# Acyl carrier protein and a nanobody: a problem set

Target, acyl carrier protein from Micromonospora chaiyaphumensis: MMENIREQVRAFLARYIRDREVADDEDIFTAGHVNSLFVMQLVLFVEGELDCPVADEDLELENFSSVDAIVALVERRTAAVRG

Starting binder, a nanobody: QVQLVESGGGVVQTGDSLMLSCTVSGHTFSNVFAGWFRQTPRKQREFVAAITSNGSITIYGNSVKGRFTVSRDNAKNMVYLRMNSLKPEDTAVYFCAVQPIRDTKEYYPPENEYWGQGTQVTVSS

Predicted complex (target, then binder):
Amino acid sequence: MMENIREQVRAFLARYIRDREVADDEDIFTAGHVNSLFVMQLVLFVEGELDCPVADEDLELENFSSVDAIVALVERRTAAVRG
Amino acid sequence: QVQLVESGGGVVQTGDSLMLSCTVSGHTFSNVFAGWFRQTPRKQREFVAAITSNGSITIYGNSVKGRFTVSRDNAKNMVYLRMNSLKPEDTAVYFCAVQPIRDTKEYYPPENEYWGQGTQVTVSS
Repeated sequence: MMENIREQVRAFLARYIRDREVADDEDIFTAGHVNSLFVMQLVLFVEGELDCPVADEDLELENFSSVDAIVALVERRTAAVRG
Repeated sequence: QVQLVESGGGVVQTGDSLMLSCTVSGHTFSNVFAGWFRQTPRKQREFVAAITSNGSITIYGNSVKGRFTVSRDNAKNMVYLRMNSLKPEDTAVYFCAVQPIRDTKEYYPPENEYWGQGTQVTVSS
């Protein structure tokens, strides 16, 4: 369910961003919470923990830049697989 | 303990190609994400490219997508950036970086980033 995915994304980010809460629409790279190389860790999280294969066209920094972006990516890919 | 040394920078003309190399020495190379960043005097450091430990997944910044290719040779502990169709806007100091891969099931994985000293690329019009 959408709520479960969003909670999982928030929990994953909390492992790395410990000193404050991150808003769901906050860009974690431009805000300086993590560097952009962290995007590769997010790809592994989405594929491995969320069981959501990431297509080549989805491999863009902006698709991993916030909780909202990651949830939208997972929704897109989950809908496509089921359809 | 981990050291990164970039090479291959220089002065080239618009439209030229250039290949940057990064030698990673010290501890384990096989379990790191690797990438390239660039810095200009008037802008914040910009993400250029990243690659997974086995090379299967690459991500590029929008300004270089289609022109630059990141690759790695784990046997040689090398990371590469092939830059084609260079533009004056690509002028920058280019940095290599690595970050250890964490098992996502760890409660508190450390954030360790290792950076090179940078190599200058200048693209003349």

Every structure and every outcome here is computed by a structure prediction model; no assay has measured any of it. Residues are numbered sequentially along each chain.

## The third and second loops

Problem 1. Arg102 of the binder lies in the third loop (CDR3). The edit R102K swaps one positively charged side chain for another. Say what it does to the interaction with the target.

Solution. Nothing notable; the interaction is predicted to hold, and the parent stays. Arg102 reaches target Gln41 through a backbone hydrogen bond, and Lys102 makes the same one. That bond doesn't use the side chain, which probably explains the small effect. A hydrogen bond from binder Asn62 to target Glu62 disappears without visible cost.

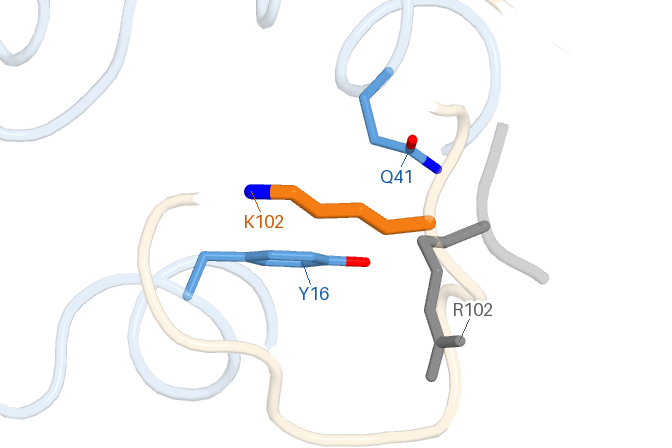
Close-up of R102K near target Tyr16 and Gln41, with the old side chain in gray, the new one in orange and the target's residues in blue. In every panel, a dashed line is a polar contact in that particular model; some don't hold up in repeat predictions, and the text doesn't count them.

Problem 2. Two edits arrive together: I51L in the second loop (CDR2), a change of shape between greasy side chains, and E106T in CDR3, which removes a negative charge. Is the variant expected to keep, gain or lose binding?

Solution. It is likely to keep it, and the parent stays. Residue 51 only grazes target Met40, as isoleucine or as leucine. Residue 106 is just as marginal against target Arg15 before and after. Side chains at the rim of a contact probably have little to offer or to lose. Binder Pro110 also comes to rest on target Tyr16.

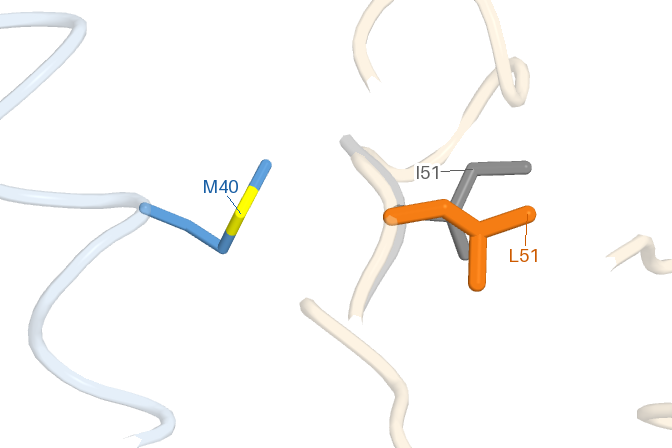
Close-up of I51L beside target Met40.

Problem 3. Ile57 sits in CDR2. The edit I57R replaces a compact greasy side chain with a long, positively charged one. Does predicted binding rise?

Solution. Yes, it is predicted to rise, and I57R becomes the parent. Ile57 lies against target Met40, Val43 and Leu59. Arg57 keeps Leu59, forms salt bridges with Glu47 and Asp56, and hydrogen-bonds to the backbone of Val54. The likely gain is opposite charges meeting. Elsewhere, binder Lys105 settles on target Glu49.

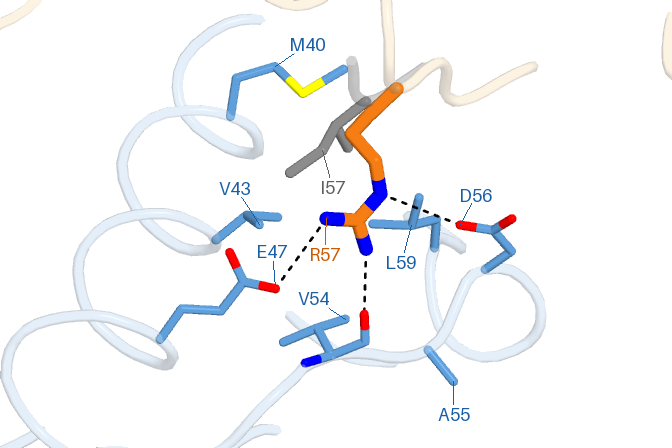
Close-up of I57R with target Met40, Val43, Glu47, Val54, Ala55, Asp56 and Leu59.

## Around Met40 and Leu37

Problem 4. Now F33M in the first loop (CDR1), aromatic to flexible, comes with I59E in CDR2, greasy to negatively charged. What does the pair do to the interaction?

Solution. It loosens it drastically, by prediction, and the parent stays. In the parent, Phe33 covers target Leu37, Met40, Gln41 and Leu44, while Ile59 covers Val39, Met40, Leu59 and Glu60. With both edits the model no longer settles on a trustworthy arrangement, so the new contacts can't be read. A glutamate among greasy residues and beside Glu60 is a plausible culprit, but the pair doesn't separate the two edits.

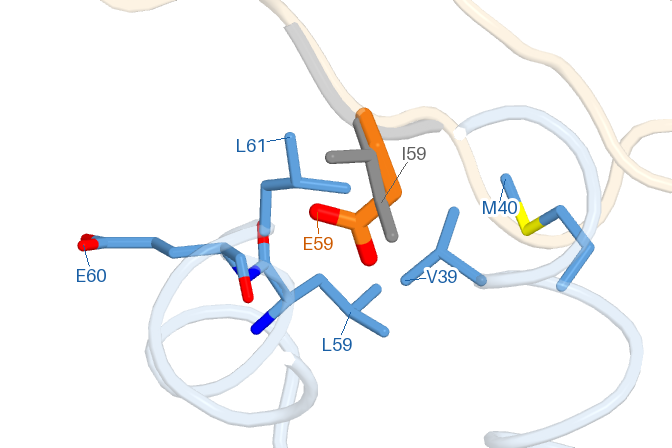
Close-up of I59E, laid onto the earlier design's pose, near target Val39, Met40, Leu59, Glu60 and Leu61.

Problem 5. Gln99 is in CDR3. The edit Q99N shortens the side chain but keeps its amide. Is binding expected to be kept, gained or lost?

Solution. It is likely to be kept, so the parent stays. Gln99 rests on target Leu37 and hydrogen-bonds to the backbone of Phe38. Asn99 still rests on Leu37 but bonds to Asn35 instead. One polar contact seems to stand in for the other. Binder Tyr107 also gains a contact with target Arg15.

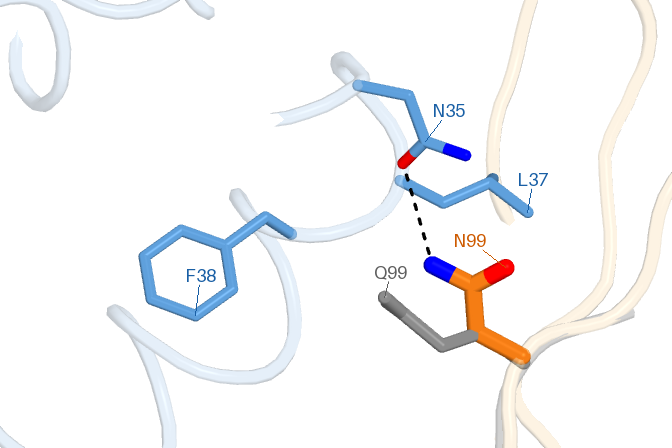
Close-up of Q99N with target Asn35, Leu37 and Phe38.

Problem 6. Two edits again: F33N in CDR1, a large aromatic ring to a small polar side chain, and R102P in CDR3, a charged residue to a rigid, uncharged one. Does predicted binding rise?

Solution. Yes, it is predicted to rise, and the double variant becomes the parent. Asn33 keeps only Met40 of Phe33's four target neighbors. Pro102 gives up the backbone hydrogen bond to Gln41 and lies against target Tyr16. Nearby, binder Thr52 reaches Leu44, Arg57 reaches Val43 and Ile59 reaches Phe64, while Thr104 loses its contacts with Phe12, Arg15 and Phe45. Perhaps the smaller residue 33 lets CDR2 sit closer, but neither edit can claim the gain alone.

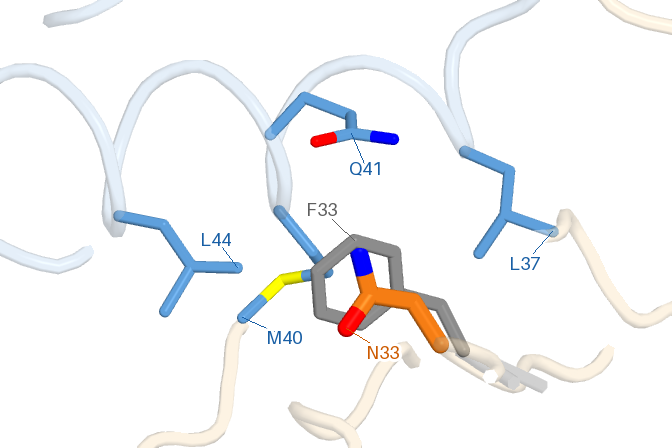
Close-up of F33N with target Leu37, Met40, Gln41 and Leu44.

Problem 7. Position 57 returns with R57F, charge to aromatic ring, joined by E113L in CDR3, negative charge to greasy side chain. What happens to the interaction?

Solution. It tightens, the model predicts, and this variant becomes the parent. Phe57 gives up the salt bridges with Glu47 and Asp56 and the bond to Val54, yet still lies on Val43 and Leu59 and against Glu47. Leu113 keeps target Asn35 and adds Leu37. Both edits bring greasy surface to greasy neighbors, a likely reason for the gain, though the share of each is unknown. Binder Tyr107 also meets Tyr16.

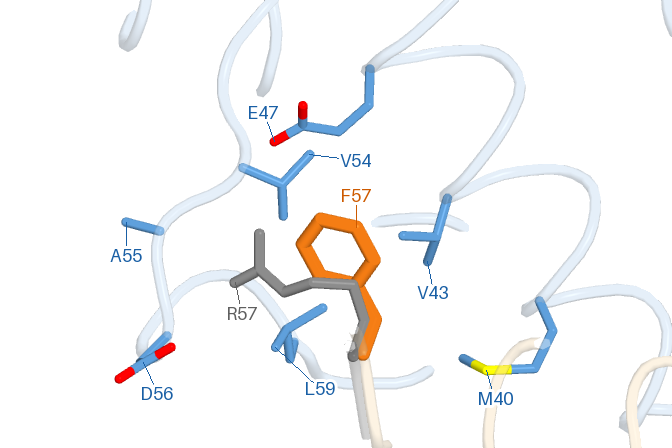
Close-up of R57F with target Met40, Val43, Glu47, Val54, Ala55, Asp56 and Leu59.

## Position 33 and the reach of the third loop

Problem 8. N33D in CDR1 turns a neutral side chain negative, and Y108E in CDR3 trades an aromatic ring for another negative charge. Is the variant expected to keep, gain or lose binding?

Solution. It is likely to lose much of it, and the parent stays. Asp33 keeps Met40 and adds a hydrogen bond to Gln41. Tyr108 makes a backbone-to-backbone hydrogen bond with target Arg15 and lies on Tyr16; Glu108 keeps only a marginal touch on Tyr16. Binder Pro102 leaves Tyr16 too, though Pro110 moves onto it. Losing the aromatic contact may hurt, but two edits are in play.

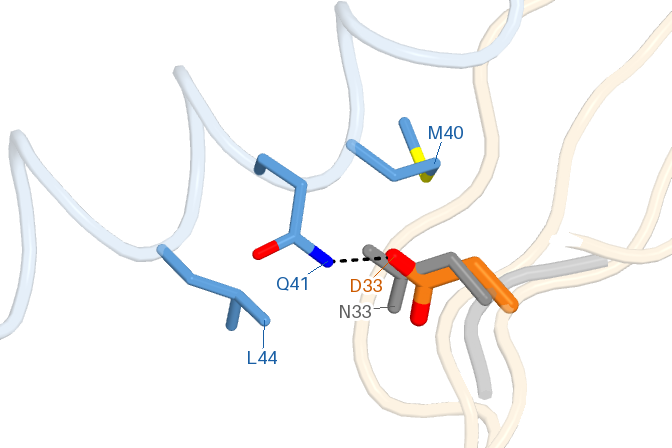
Close-up of N33D with target Met40, Gln41 and Leu44.

Problem 9. N33Q lengthens the amide side chain at position 33, and its neighbor in CDR1 changes by A34S, greasy to slightly polar. Does predicted binding rise?

Solution. No, it is predicted to fall, and the parent stays. Gln33 does more than Asn33 on paper: it touches Met40 and Gln41 and hydrogen-bonds to the backbone of Met40. Residue 34 hardly meets Leu37 in either form. The contacts don't explain the loss, and the edits aren't separated.

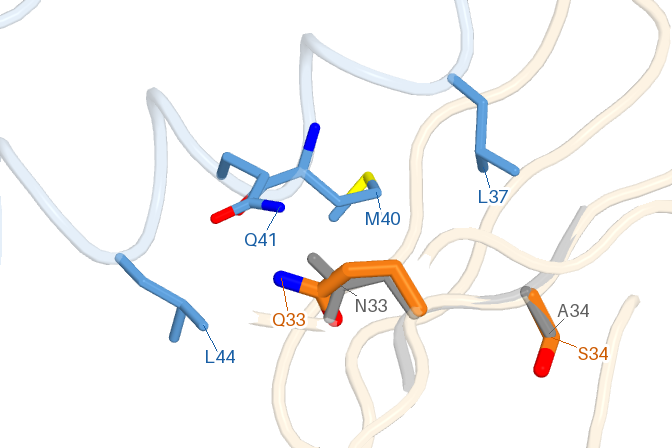
Close-up of N33Q and A34S with target Leu37, Met40, Gln41 and Leu44.

Problem 10. In CDR3, Q99F puts an aromatic ring in place of an amide, and P102M puts a long flexible side chain in place of a rigid one. What do they do to the interaction?

Solution. They loosen it, by prediction, and the parent stays. Phe99 covers Asn35 as well as Leu37, and Met102 covers Phe38 as well as Tyr16. Meanwhile Tyr108 loses its contacts with Arg15 and Tyr16, and Lys105 leaves Arg15. The bulkier side chains may disturb the rest of the loop; which one matters more is open.

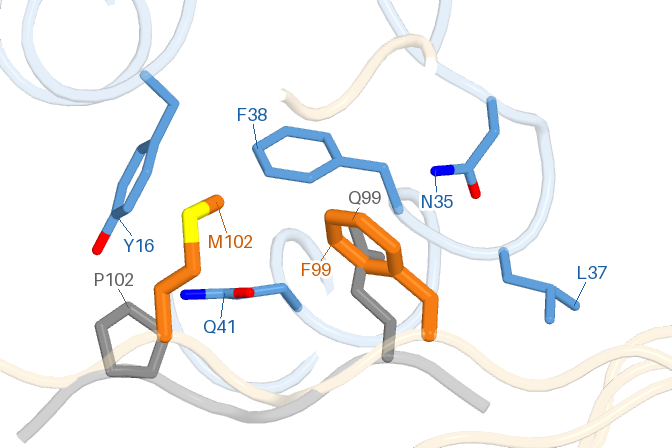
Close-up of Q99F and P102M with target Tyr16, Asn35, Leu37, Phe38 and Gln41.

Problem 11. Here N33D stands alone. Is it expected to keep, gain or lose binding?

Solution. It is likely to lose binding, and the parent stays. Asp33 again holds Met40 and hydrogen-bonds to Gln41. Yet binder Phe37 lets go of target Asn35 and Leu37, and Pro100 loses its backbone hydrogen bond to Gln41, while Phe57 gains Leu44. A negative charge beside greasy Met40 is probably costly. The drop is smaller than in trial 8, which suggests that Y108E does harm of its own.

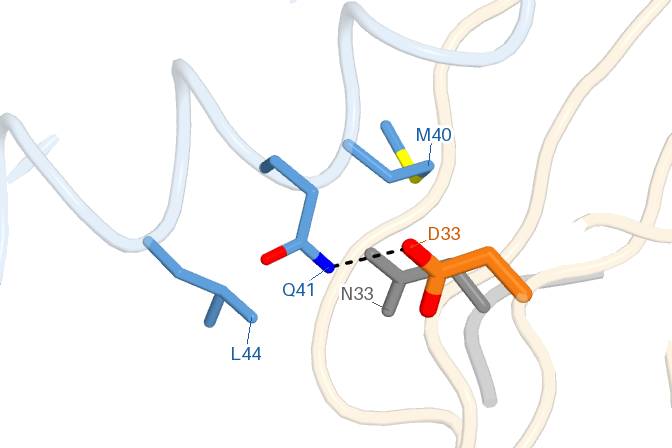
Close-up of N33D alone with target Met40, Gln41 and Leu44.

Problem 12. P102Y replaces the rigid proline of CDR3 with a large aromatic residue. Does predicted binding rise?

Solution. No, it is expected to stay flat, and the parent stays. Pro102 lies on Tyr16; Tyr102 only skims Tyr16 and Gln41. Binder Phe47 also leaves Leu61, and Pro100 loses its backbone bond to Gln41. These losses would suggest a decline, so the contacts don't account for the level result.

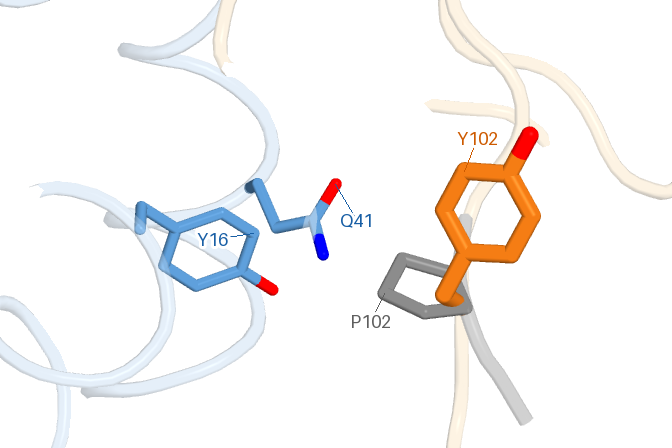
Close-up of P102Y with target Tyr16 and Gln41.

## Loop edges and the Val43–Leu59 patch

Problem 13. G35A adds a methyl group at the end of CDR1, and T58Y adds an aromatic ring in CDR2. What happens to the interaction?

Solution. It loosens, the model predicts, and the parent stays. Ala35 presses on Leu37, which Gly35 only brushes, and residue 58 stays marginal to Leu59. Binder Phe37 loses Asn35 and Phe47 loses Leu61. Perhaps there is little spare room at 35, though T58Y may share the blame.

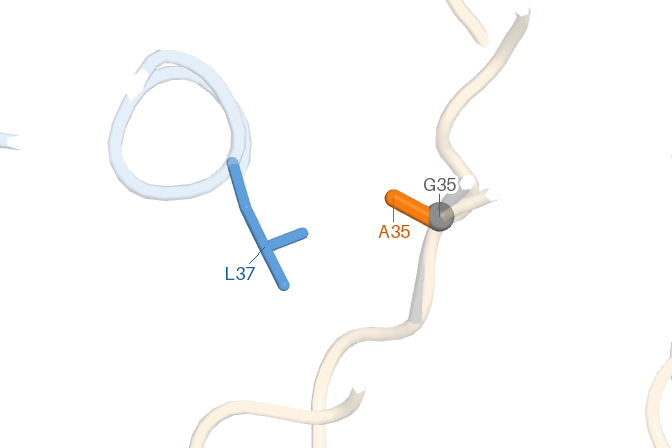
Close-up of G35A with target Leu37.

Problem 14. F57Y adds a single hydroxyl group to the ring in CDR2. Is binding expected to be kept, gained or lost?

Solution. It is likely to be kept, and the parent stays. Tyr57 covers Val43, Glu47 and Leu59 just as Phe57 does, and adds a hydrogen bond to Glu47. The shared ring probably does most of the work, with the extra bond adding little.

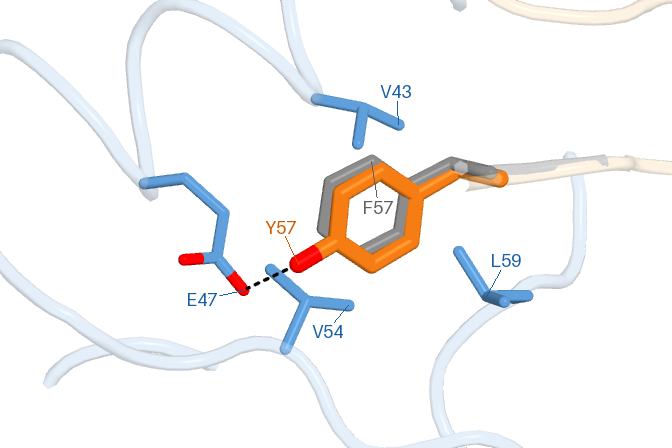
Close-up of F57Y with target Val43, Glu47, Val54 and Leu59.

Problem 15. A97K, at the start of CDR3, replaces a tiny greasy side chain with a long, positively charged one. Does predicted binding rise?

Solution. No, it is predicted to fall steeply, and the parent stays. Ala97 merely brushes Leu37; Lys97 lies on it, and binder Leu113 loses its own contact there. A charged chain displacing a greasy one from Leu37 is the likely trouble.

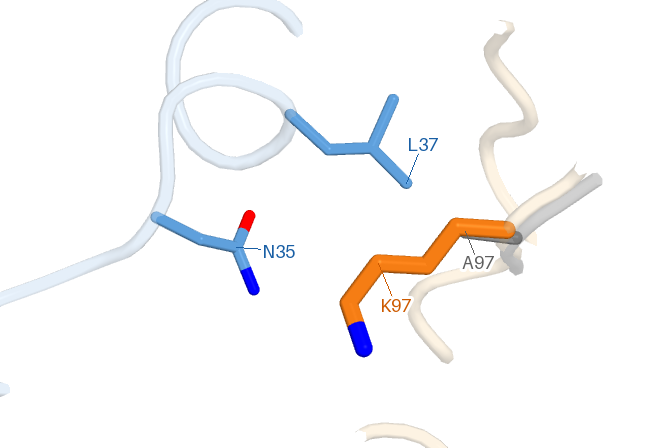
Close-up of A97K with target Asn35 and Leu37.

Problem 16. I59S, in CDR2, exchanges a greasy side chain for a small polar one. What does it do to the interaction?

Solution. It loosens it severely, by prediction, and the parent stays. Ile59 touches Val39, Met40, Leu59, Glu60 and Phe64. With Ser59 the model finds no arrangement it trusts, so no new contacts can be read. Serine is probably too small and too polar to cover that greasy surface.

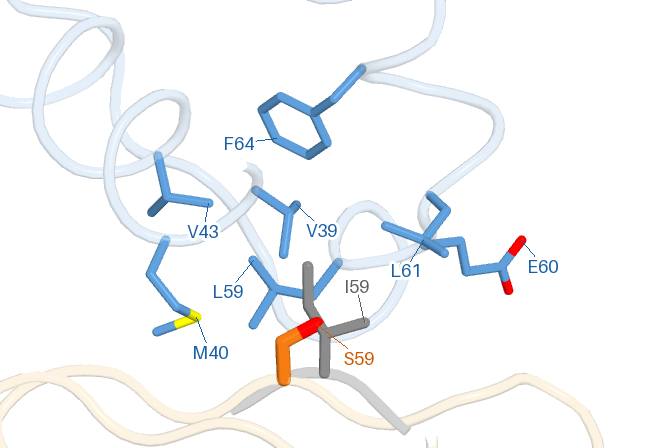
Close-up of I59S with target Val39, Met40, Val43, Leu59, Glu60, Leu61 and Phe64.

Problem 17. N33D returns, now with F57I, aromatic to smaller and greasy, in CDR2. Is binding expected to be kept, gained or lost?

Solution. Much of it is likely to be lost, and the parent stays. Asp33 behaves as before. Ile57 meets Met40, Val43 and Leu44 but drops Glu47 and Leu59, and binder Lys65 loses its salt bridge with Glu60. N33D alone costs less, so F57I appears to add to the damage, perhaps because isoleucine covers less than a ring.

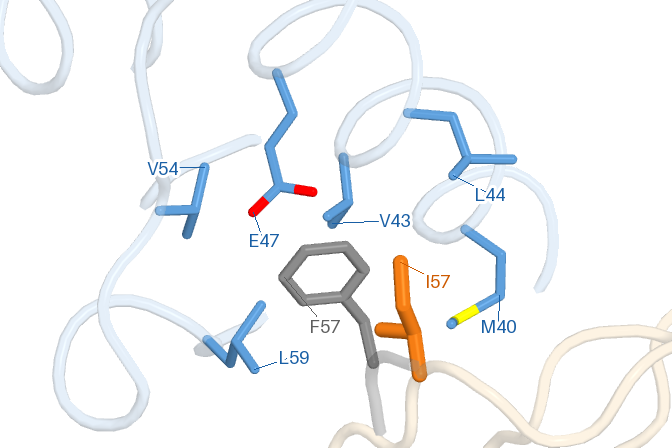
Close-up of F57I with target Met40, Val43, Leu44, Glu47, Val54 and Leu59.

Problem 18. G35R puts a long, positively charged side chain where CDR1 has none. Does predicted binding rise?

Solution. No, it is predicted to fall sharply, and the parent stays. Gly35 only brushes Leu37, and with Arg35 the model can't place the binder reliably. Size, charge or both may be at fault; the smaller G35A, in company, also does worse.

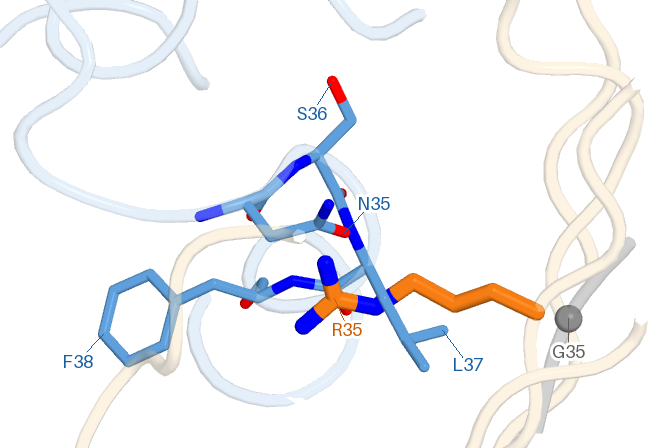
Close-up of G35R, laid onto the earlier design's pose, near target Asn35, Ser36, Leu37 and Phe38.

Problem 19. P110D, late in CDR3, replaces a rigid neutral residue with a negatively charged one. What does it do to the interaction?

Solution. It tightens it, the model predicts, and P110D joins the parent. Pro110 lies on Val34, while Asp110 holds no steady contact at all. The changes are elsewhere: Ile101 reaches Leu44, Pro102 reaches Gln41 and Tyr107 makes a backbone hydrogen bond to Arg18, while Phe37 leaves Ser36 and Lys105 leaves Arg15. Any benefit seems indirect, and the contacts don't reveal its cause.

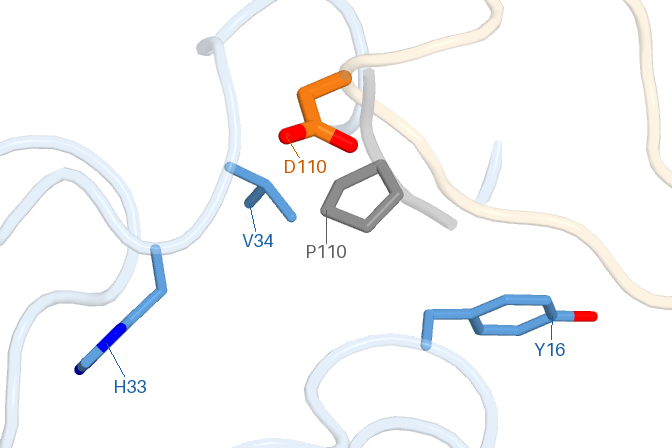
Close-up of P110D with target Tyr16, His33 and Val34.

## What this target wants from a binder

The overall best design carries F33N, I57F, R102P, P110D and E113L, and is predicted to bind far better than the start.

Final design: QVQLVESGGGVVQTGDSLMLSCTVSGHTFSNVNAGWFRQTPRKQREFVAAITSNGSFTIYGNSVKGRFTVSRDNAKNMVYLRMNSLKPEDTAVYFCAVQPIPDTKEYYPDENLYWGQGTQVTVSS

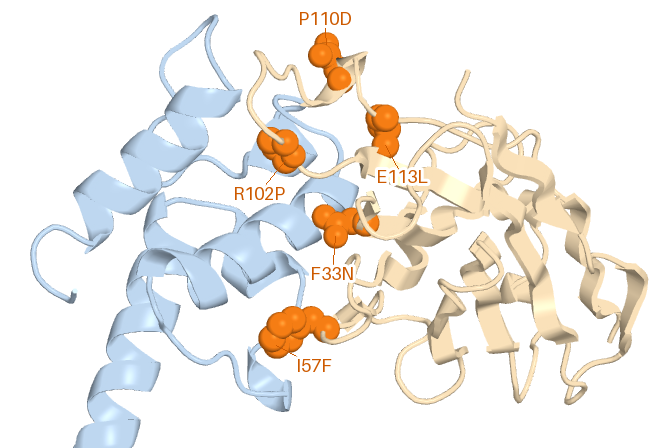
The whole final complex, with the target in pale blue, the binder in pale orange and the side chains that differ from the start as orange spheres.

The predictions favor a greasy CDR2 against the target's Met40, Val43 and Leu59. Position 59 wants isoleucine: serine alone ruins the model, and glutamate does so in company. Position 57 favors an aromatic ring, phenylalanine or tyrosine; arginine improves on the original isoleucine by meeting acidic neighbors.

At position 33, asparagine is the best choice seen, though it arrived with R102P. Aspartate is predicted to hurt, and glutamine does worse alongside A34S.

Around Leu37, the predictions favor small residues at 35 and 97, and warn against a long charged chain at either. Leucine at 113 looks suitable, but was tested only with R57F. Glutamine or asparagine serves at 99.

Along the rest of CDR3, position 102 tolerates several side chains, and tyrosine at 108 seems worth keeping beside Tyr16 and Arg18. Aspartate at 110 is favored for reasons still unclear. Phe37 and Phe47 also touch the target, but no edit tests them.